# Substitutions in a nanobody against a MoaD/ThiS family protein

The target is a bacterial MoaD/ThiS family protein.

Target sequence: MLVIKLNVQLFGILADHLPEGEKGKTILEFEDTLTFKELTKKLGIRRRVNFAVNGEHDLDDTHVLNDGDEVLVFSTVSGG

Starting nanobody, numbered sequentially along its chain: QVQLVESGGGLVQAGGSLRLSCAASGFTFPINFTGWYRQAPGKQRELVAAISSGGSTIYADFVKGRFTISRGNAKNTVYLQMNSLSVEDTAVYYCATLAIDYESGYGEWYWGQGTQVTVSS

Modelled complex:
Amino acid sequence: MLVIKLNVQLFGILADHLPEGEKGKTILEFEDTLTFKELTKKLGIRRRVNFAVNGEHDLDDTHVLNDGDEVLVFSTVSGG
Amino acid sequence: QVQLVESGGGLVQAGGSLRLSCAASGFTFPINFTGWYRQAPGKQRELVAAISSGGSTIYADFVKGRFTISRGNAKNTVYLQMNSLSVEDTAVYYCATLAIDYESGYGEWYWGQGTQVTVSS
């Protein structure tokens, strides 16, 4: 059993999906590695989002997240 | 208008050094990541190094300690110090930034036009 810690930041209204009210930024712990798609399911995110892991772009949602990863989650459409 | 302007490329002999600069301007919301990416002929564009707004850095495995990414204090400038260059480092180097509006959550990647680095044997 592997515990991973992800440094996650959700921007704008996406921050409402975190269990903590830390302005969309927190450390999430999981008992095993997971894909970005699995992370969004666990957080209840059903809208289309984009993300970056450790500065990588154009990742698809099957990208596997690893311990210590910095994950930014943001909208692809402006709120206006 | 958002602009990313790369500089510092050129021709260098193997074993030599270059310092690339990326100057960002025109952004109306905070920059969250800036990175250097390269594309050699016939290859896909690949990450070289990136630095977050908080100063965290990441390097591609092929860097092997030869390159250092750093942030300048003014004008959203990011540098890539490249040492011990080899012919395999020959590529167009692009600066890219991820800028995300804190309040709306809107984010977008922005790219420069690239600077050529050529390493001769």

All complexes here are computed models, and the binding outcomes drawn from them are predictions, not measurements.

## Design 1: Ile58Asn

Owing to Ile58Asn, the complex is predicted to strengthen. In the starting binder, this CDR2 isoleucine simply rests against target Asn54. Asparagine keeps that contact and adds a hydrogen bond to the same residue's backbone, so an amide probably suits this polar loop better than a hydrocarbon does. This design becomes the parent, the best so far and the basis for further substitutions.

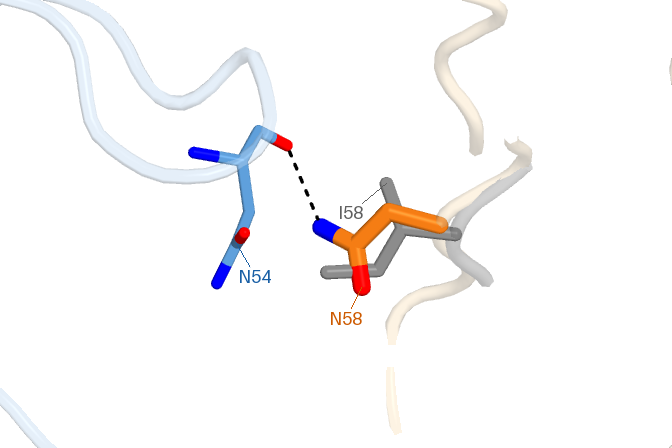
Ile58Asn beside target Asn54, with the old side chain in gray, the new one in orange and the target residue in blue. Only one of the repeated predictions is pictured each time, with dashes for its possible hydrogen bonds; the text follows the consensus of the predictions, so the two can differ.

## Design 2: Tyr106Phe

In terms of predicted binding, Tyr106Phe is neither a gain nor a loss relative to the parent. The CDR3 tyrosine lies against target Thr76 and Val77, and phenylalanine does likewise while also reaching Ser75. The hydroxyl therefore seems dispensable. The parent keeps tyrosine.

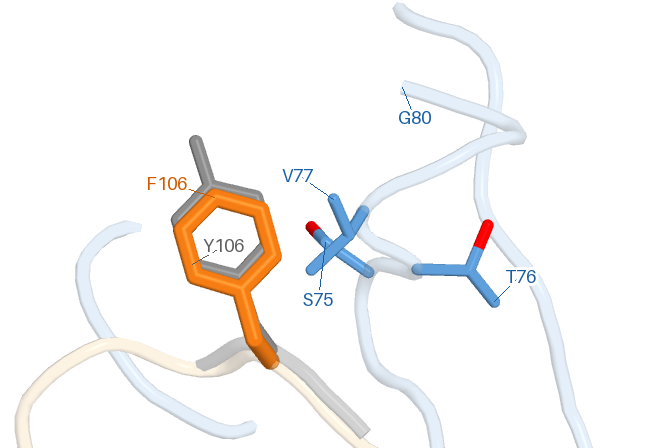
Tyr106Phe with target Ser75, Thr76 and Val77.

## Design 3: Ile100Arg, Tyr102Asn and Ser104Leu

The binder bearing Ile100Arg, Tyr102Asn and Ser104Leu is predicted to engage the target far less tightly than the parent does. It has no reliable pose, so we must reason from the parent's CDR3. There, Ile100 sits against target Phe11, Leu72 and Phe74. Binder Tyr102 contacts target Phe11 and Lys23 and hydrogen-bonds to the backbones of Gly12 and Lys23, while binder Ser104 only grazes target Gly12.

Putting a charge on a hydrophobic patch and removing an aromatic ring could both be costly, but their effects cannot be separated. The parent stands.

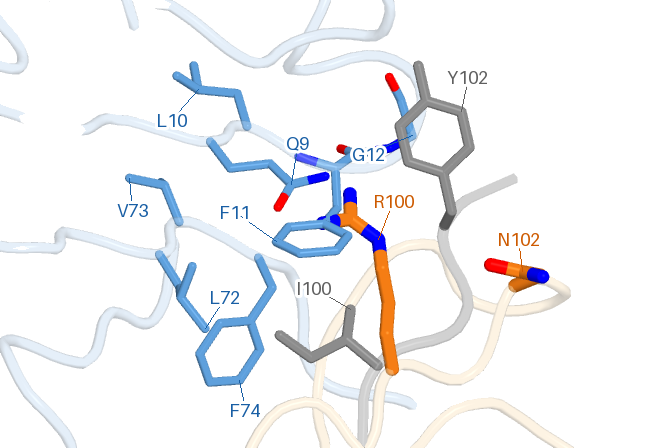
Ile100Arg and Tyr102Asn laid onto the parent's pose, with target Phe11, Gly12, Leu72 and Phe74.

## Design 4: Phe33Trp, Glu103Asp and Tyr106Glu

Think of Phe33Trp, Glu103Asp and Tyr106Glu together as a predicted upgrade to binding. In CDR1, Phe33 touches target Asn54, Gly55, Glu70 and Leu72. Tryptophan gives up the leucine contact but hydrogen-bonds to target Glu70, using a ring NH that phenylalanine lacks. In CDR3, residue 103 just brushes target Gly12 before and after, and residue 106 trades target Thr76 and Val77 for a faint contact with Ser75.

Elsewhere, binder Tyr37 gains a hydrogen bond to the backbone of target His57, and binder Trp109 meets target Glu56. This comparison cannot credit any one substitution, and all three pass into the new parent.

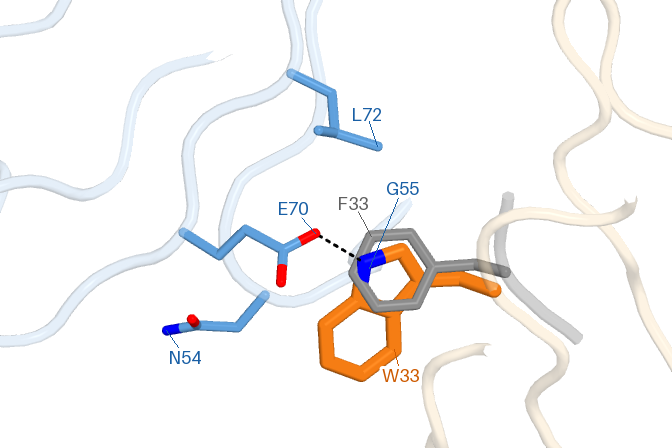
Phe33Trp with target Asn54, Gly55, Glu70 and Leu72.

## Design 5: Ile100Phe, Gly105Phe and Glu108Leu

Taken as a whole, the variant with Ile100Phe, Gly105Phe and Glu108Leu is expected to bind far less tightly than the parent. Its placement is uncertain. In the parent's CDR3, Ile100 covers the hydrophobic patch, Gly105 forms a backbone-to-backbone hydrogen bond with target Ser75, and Glu108 leans on target Val77. The added rings may be too bulky for this close fit. None of the substitutions is kept.

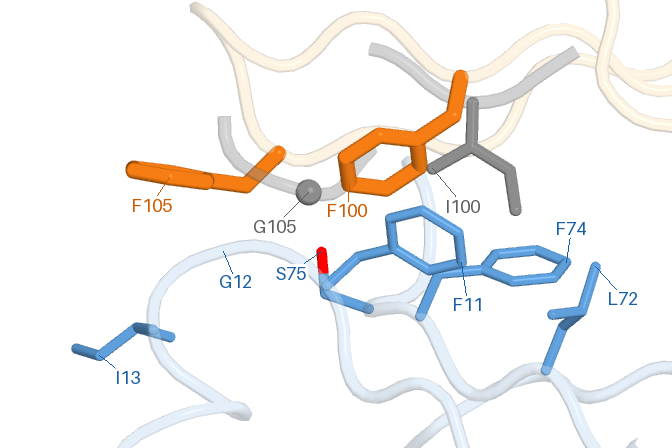
Ile100Phe and Gly105Phe with target Phe11, Leu72, Phe74 and Ser75.

## Design 6: Gly107Asp

The predicted effect of Gly107Asp on binding is strongly negative. This CDR3 glycine also pairs its backbone with that of target Ser75, and the variant yields no dependable pose. Backbone pairing brings two chains close together, here perhaps too close for a side chain. Glycine stays.

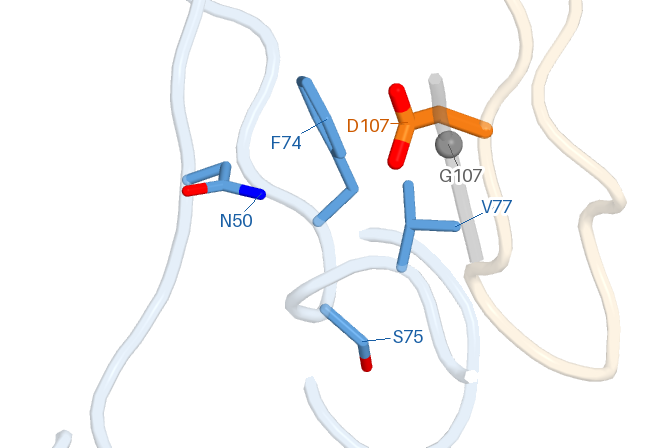
Gly107Asp with target Asn50, Phe74, Ser75 and Val77.

## Design 7: Trp33Phe

Owing to Trp33Phe, the modelled complex weakens greatly. Phenylalanine regains target Leu72 but cannot hydrogen-bond to Glu70. Binder Tyr37 also loses its bond to the backbone of target His57, although binder Asn32 now touches target Phe11.

Notice that this reversal isolates one substitution from design 4. Tryptophan matters in this background, plausibly through its larger ring, its NH or both, and it is retained.

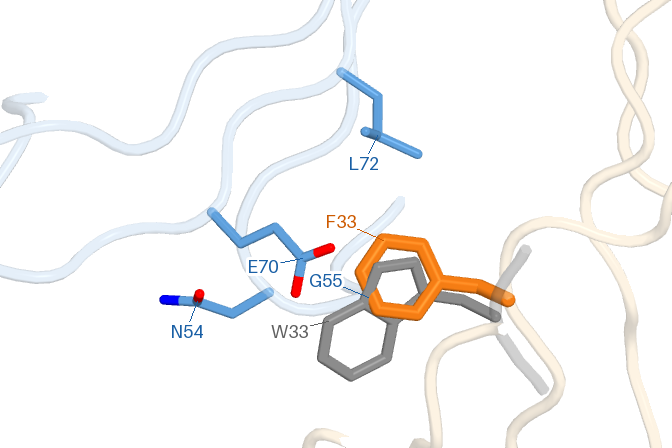
Trp33Phe with target Asn54, Gly55, Glu70 and Leu72.

## Design 8: Gly107Trp

In terms of predicted binding, Gly107Trp is a large step backward from the parent. With no trustworthy pose, we cannot follow what becomes of the backbone bond to target Ser75. Since a small acid and a large aromatic both fare badly here, the likely need is for glycine's small size or backbone freedom. The parent is unchanged.

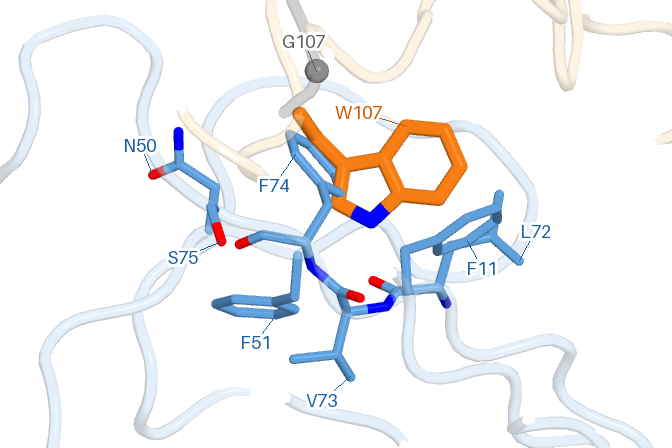
Gly107Trp laid onto the parent's pose, with target Asn50, Phe74 and Ser75.

## Design 9: Gly105Thr

The binder bearing Gly105Thr is predicted to hold the target much less tightly than the parent does. The backbone bond to target Ser75 survives. Binder Ile100 loses target Leu72, while binder Ala50 and Tyr102 pick up target Gly55 and Gln9, respectively. These modest changes do not explain so large a loss, though a branched side chain might strain the loop. Threonine is not kept.

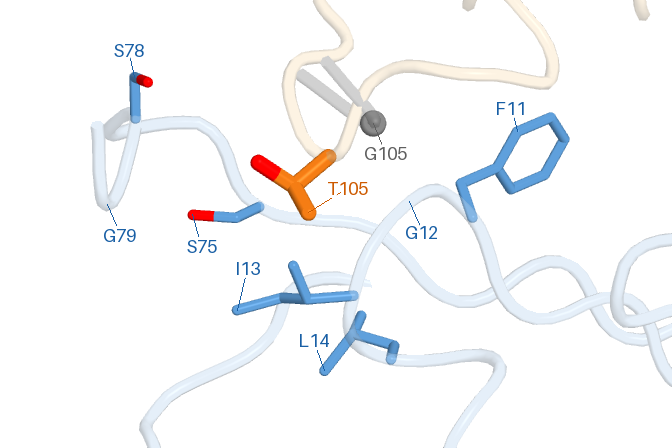
Gly105Thr with target Phe11, Gly12 and Ser75.

## Design 10: Trp33Thr, Ser52Arg and Gly105Asn

Think of Trp33Thr, Ser52Arg and Gly105Asn as a severe downgrade to predicted binding. The variant cannot be placed with confidence. It removes the ring lying on target Asn54, Gly55 and Glu70, enlarges a CDR2 serine that scarcely reaches target Glu70, and replaces a glycine paired with target Ser75. Designs 7 and 9 make binder positions 33 and 105 plausible causes, without clearing position 52. The parent stands.

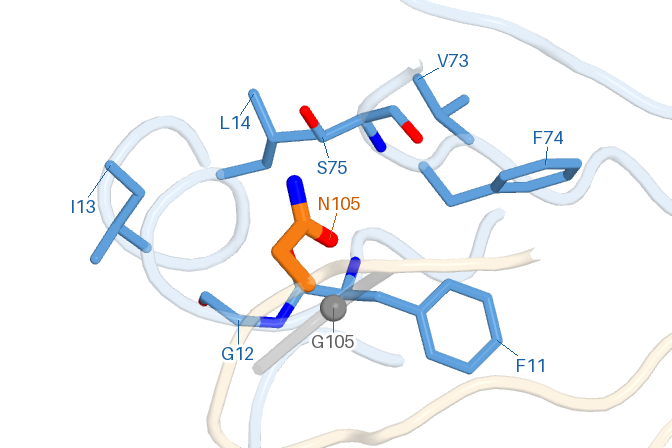
Gly105Asn with target Phe11, Gly12, Phe74 and Ser75.

## Design 11: Asn32Glu

Taken alone, Asn32Glu is expected to make the binder grip the target more tightly than the parent does. The CDR1 asparagine touches target Leu72, and the longer glutamate reaches Phe11 as well. These partners are nonpolar, so length may matter more than charge.

Target Glu70 now hydrogen-bonds to binder Ser56 instead of Trp33, and binder Ile100 loses target Leu72. Neither lost contact, then, appears essential. This design becomes the parent.

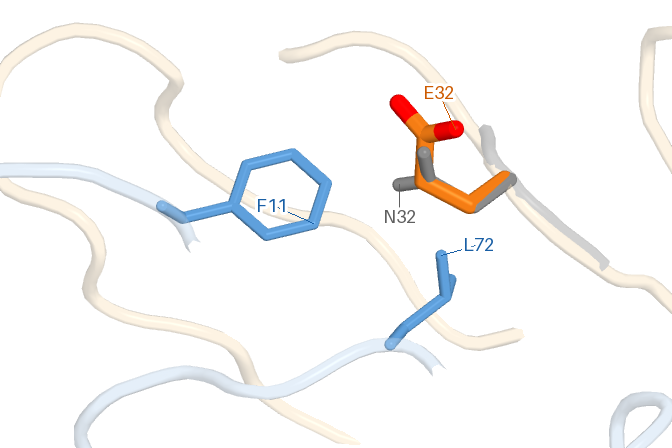
Asn32Glu with target Phe11 and Leu72.

## Design 12: Glu106Trp

The computed effect of Glu106Trp on binding is neutral. In the current parent, Glu106 rests on target Val77, and tryptophan does the same without finding new partners. Much of the ring probably remains in solvent. Glutamate stays.

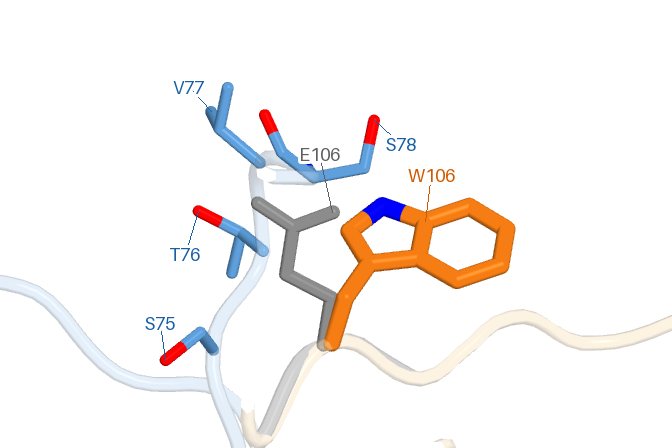
Glu106Trp with target Ser75, Thr76, Val77 and Ser78.

## Design 13: Ser56Asp, Leu98Ile and Trp109Arg

Owing to Ser56Asp, Leu98Ile and Trp109Arg, the complex is predicted to weaken sharply. In CDR2, serine's hydrogen bond to target Glu70 gives way to a negative charge beside that acid, a likely repulsion. In CDR3, residue 98 keeps target Phe74 and adds His57 and Leu72. Binder residue 109 leaves target Glu56, stays against His57, bonds to its backbone and reaches Phe74.

Binder Ile100 regains target Leu72, but CDR1 loosens: Glu32 loses target Phe11 and Leu72, and Trp33 loses target Glu70. No single substitution can be blamed, and none is kept.

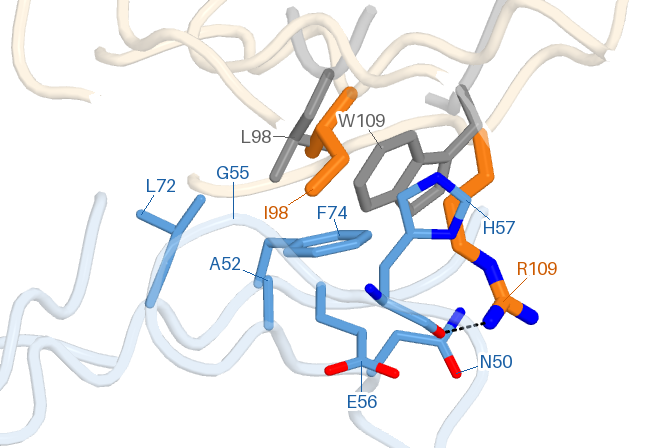
Trp109Arg and Leu98Ile with target Glu56, His57, Leu72 and Phe74.

## Design 14: Gly105Ile

In terms of modelled binding, Gly105Ile is a major step backward from the parent. Isoleucine preserves the backbone bond to target Ser75 and nestles against Phe11, Gly12, Leu14 and Ser75. Binder Trp33 and Trp109 also gain target Leu72 and Gly55, respectively. The contacts thus fail to explain the result. As with threonine, the loop may need a shape that glycine adopts most easily. The parent keeps Gly105.

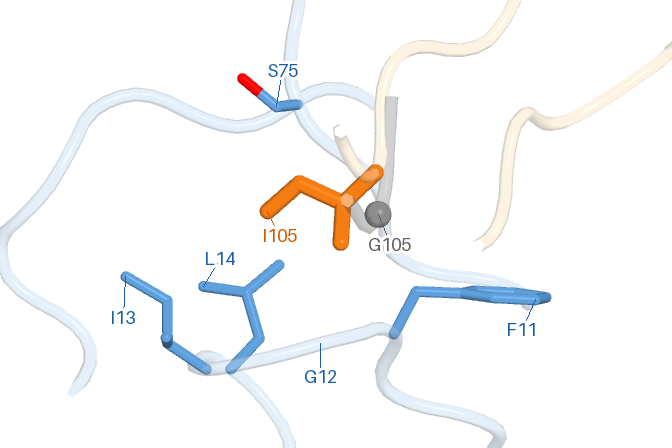
Gly105Ile with target Phe11, Gly12, Leu14 and Ser75.

## Design 15: Trp33Thr, Ser56Lys and Gly107Thr

The binder bearing Trp33Thr, Ser56Lys and Gly107Thr is predicted to engage the target far less tightly than the parent does, and its pose shifts. Binder Thr33 retains only target Gly55. Binder Lys56 lies along target Asn54 and Glu70, bonding to the Gly68 backbone instead of Glu70. Binder Thr107 touches target Phe74 but loses the pairing with Ser75.

Binder Tyr37, Asn58 and Gly105 also lose their bonds to the target backbone at Gly55, Asn54 and Ser75. New hydrogen bonds, from binder Ser52 to target Glu70 and binder Asn58 to target Glu56, apparently cannot compensate. The parent stands.

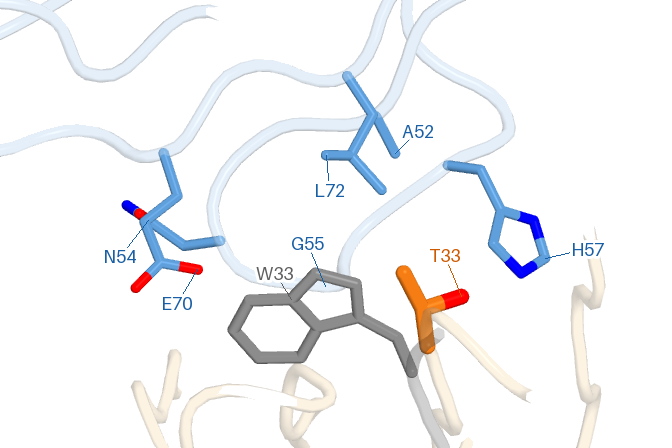
Trp33Thr with target Asn54, Gly55 and Glu70.

## Design 16: Asn58Met, Ile100Val and Gly105Met

Think of Asn58Met, Ile100Val and Gly105Met as a steep predicted downgrade. No credible pose emerges. The binder loses the amide that bonds to target Asn54, shortens the side chain on target Phe11 and Phe74, and replaces a glycine paired with target Ser75. Any of these could contribute, and none is carried forward.

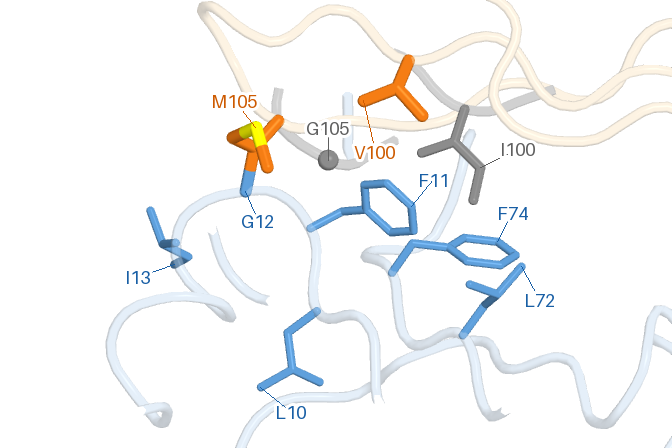
Gly105Met and Ile100Val with target Phe11, Gly12, Leu72 and Phe74.

## The best design and what this target wants

Design 11 ranks best and is predicted to bind far more tightly than the starting nanobody. It carries Asn32Glu, Phe33Trp, Ile58Asn, Glu103Asp and Tyr106Glu.

Final sequence: QVQLVESGGGLVQAGGSLRLSCAASGFTFPIEWTGWYRQAPGKQRELVAAISSGGSTNYADFVKGRFTISRGNAKNTVYLQMNSLSVEDTAVYYCATLAIDYDSGEGEWYWGQGTQVTVSS

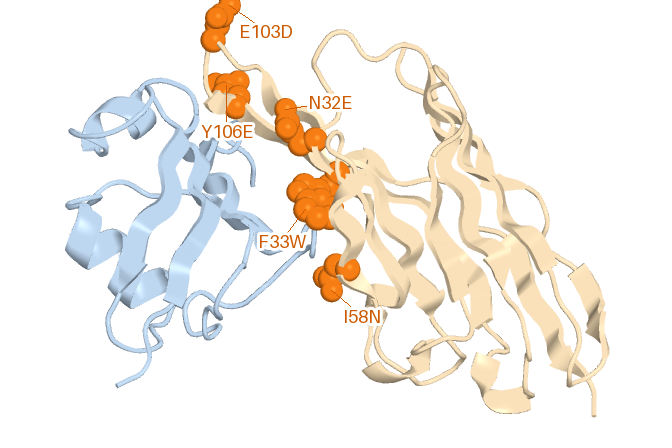
The final complex, with the target in pale blue, the binder in pale orange and the side chains that differ from the start as orange spheres.

The predictions favor glycine at binder positions 105 and 107, pairing with the backbone of target Ser75. Between them, position 106 appears to accept an aromatic or an acidic side chain. The target's hydrophobic patch of Phe11, Leu72 and Phe74 is covered by binder Leu98, Ile100 and Tyr102, none tested singly, and by position 32, where glutamate is preferred to asparagine.

Around target Asn54 to His57 and Glu70, the predictions favor tryptophan at binder position 33 and a hydrogen-bonding asparagine at 58. Binder Ser56, Trp109 and the framework residues Tyr37, Leu47 and Trp111 complete this side of the interface.

Above all, the models argue against replacing either glycine or shrinking Trp33. More tentatively, since the evidence comes from combined substitutions, they discourage charge or extra bulk at binder position 100 and an acid next to target Glu70.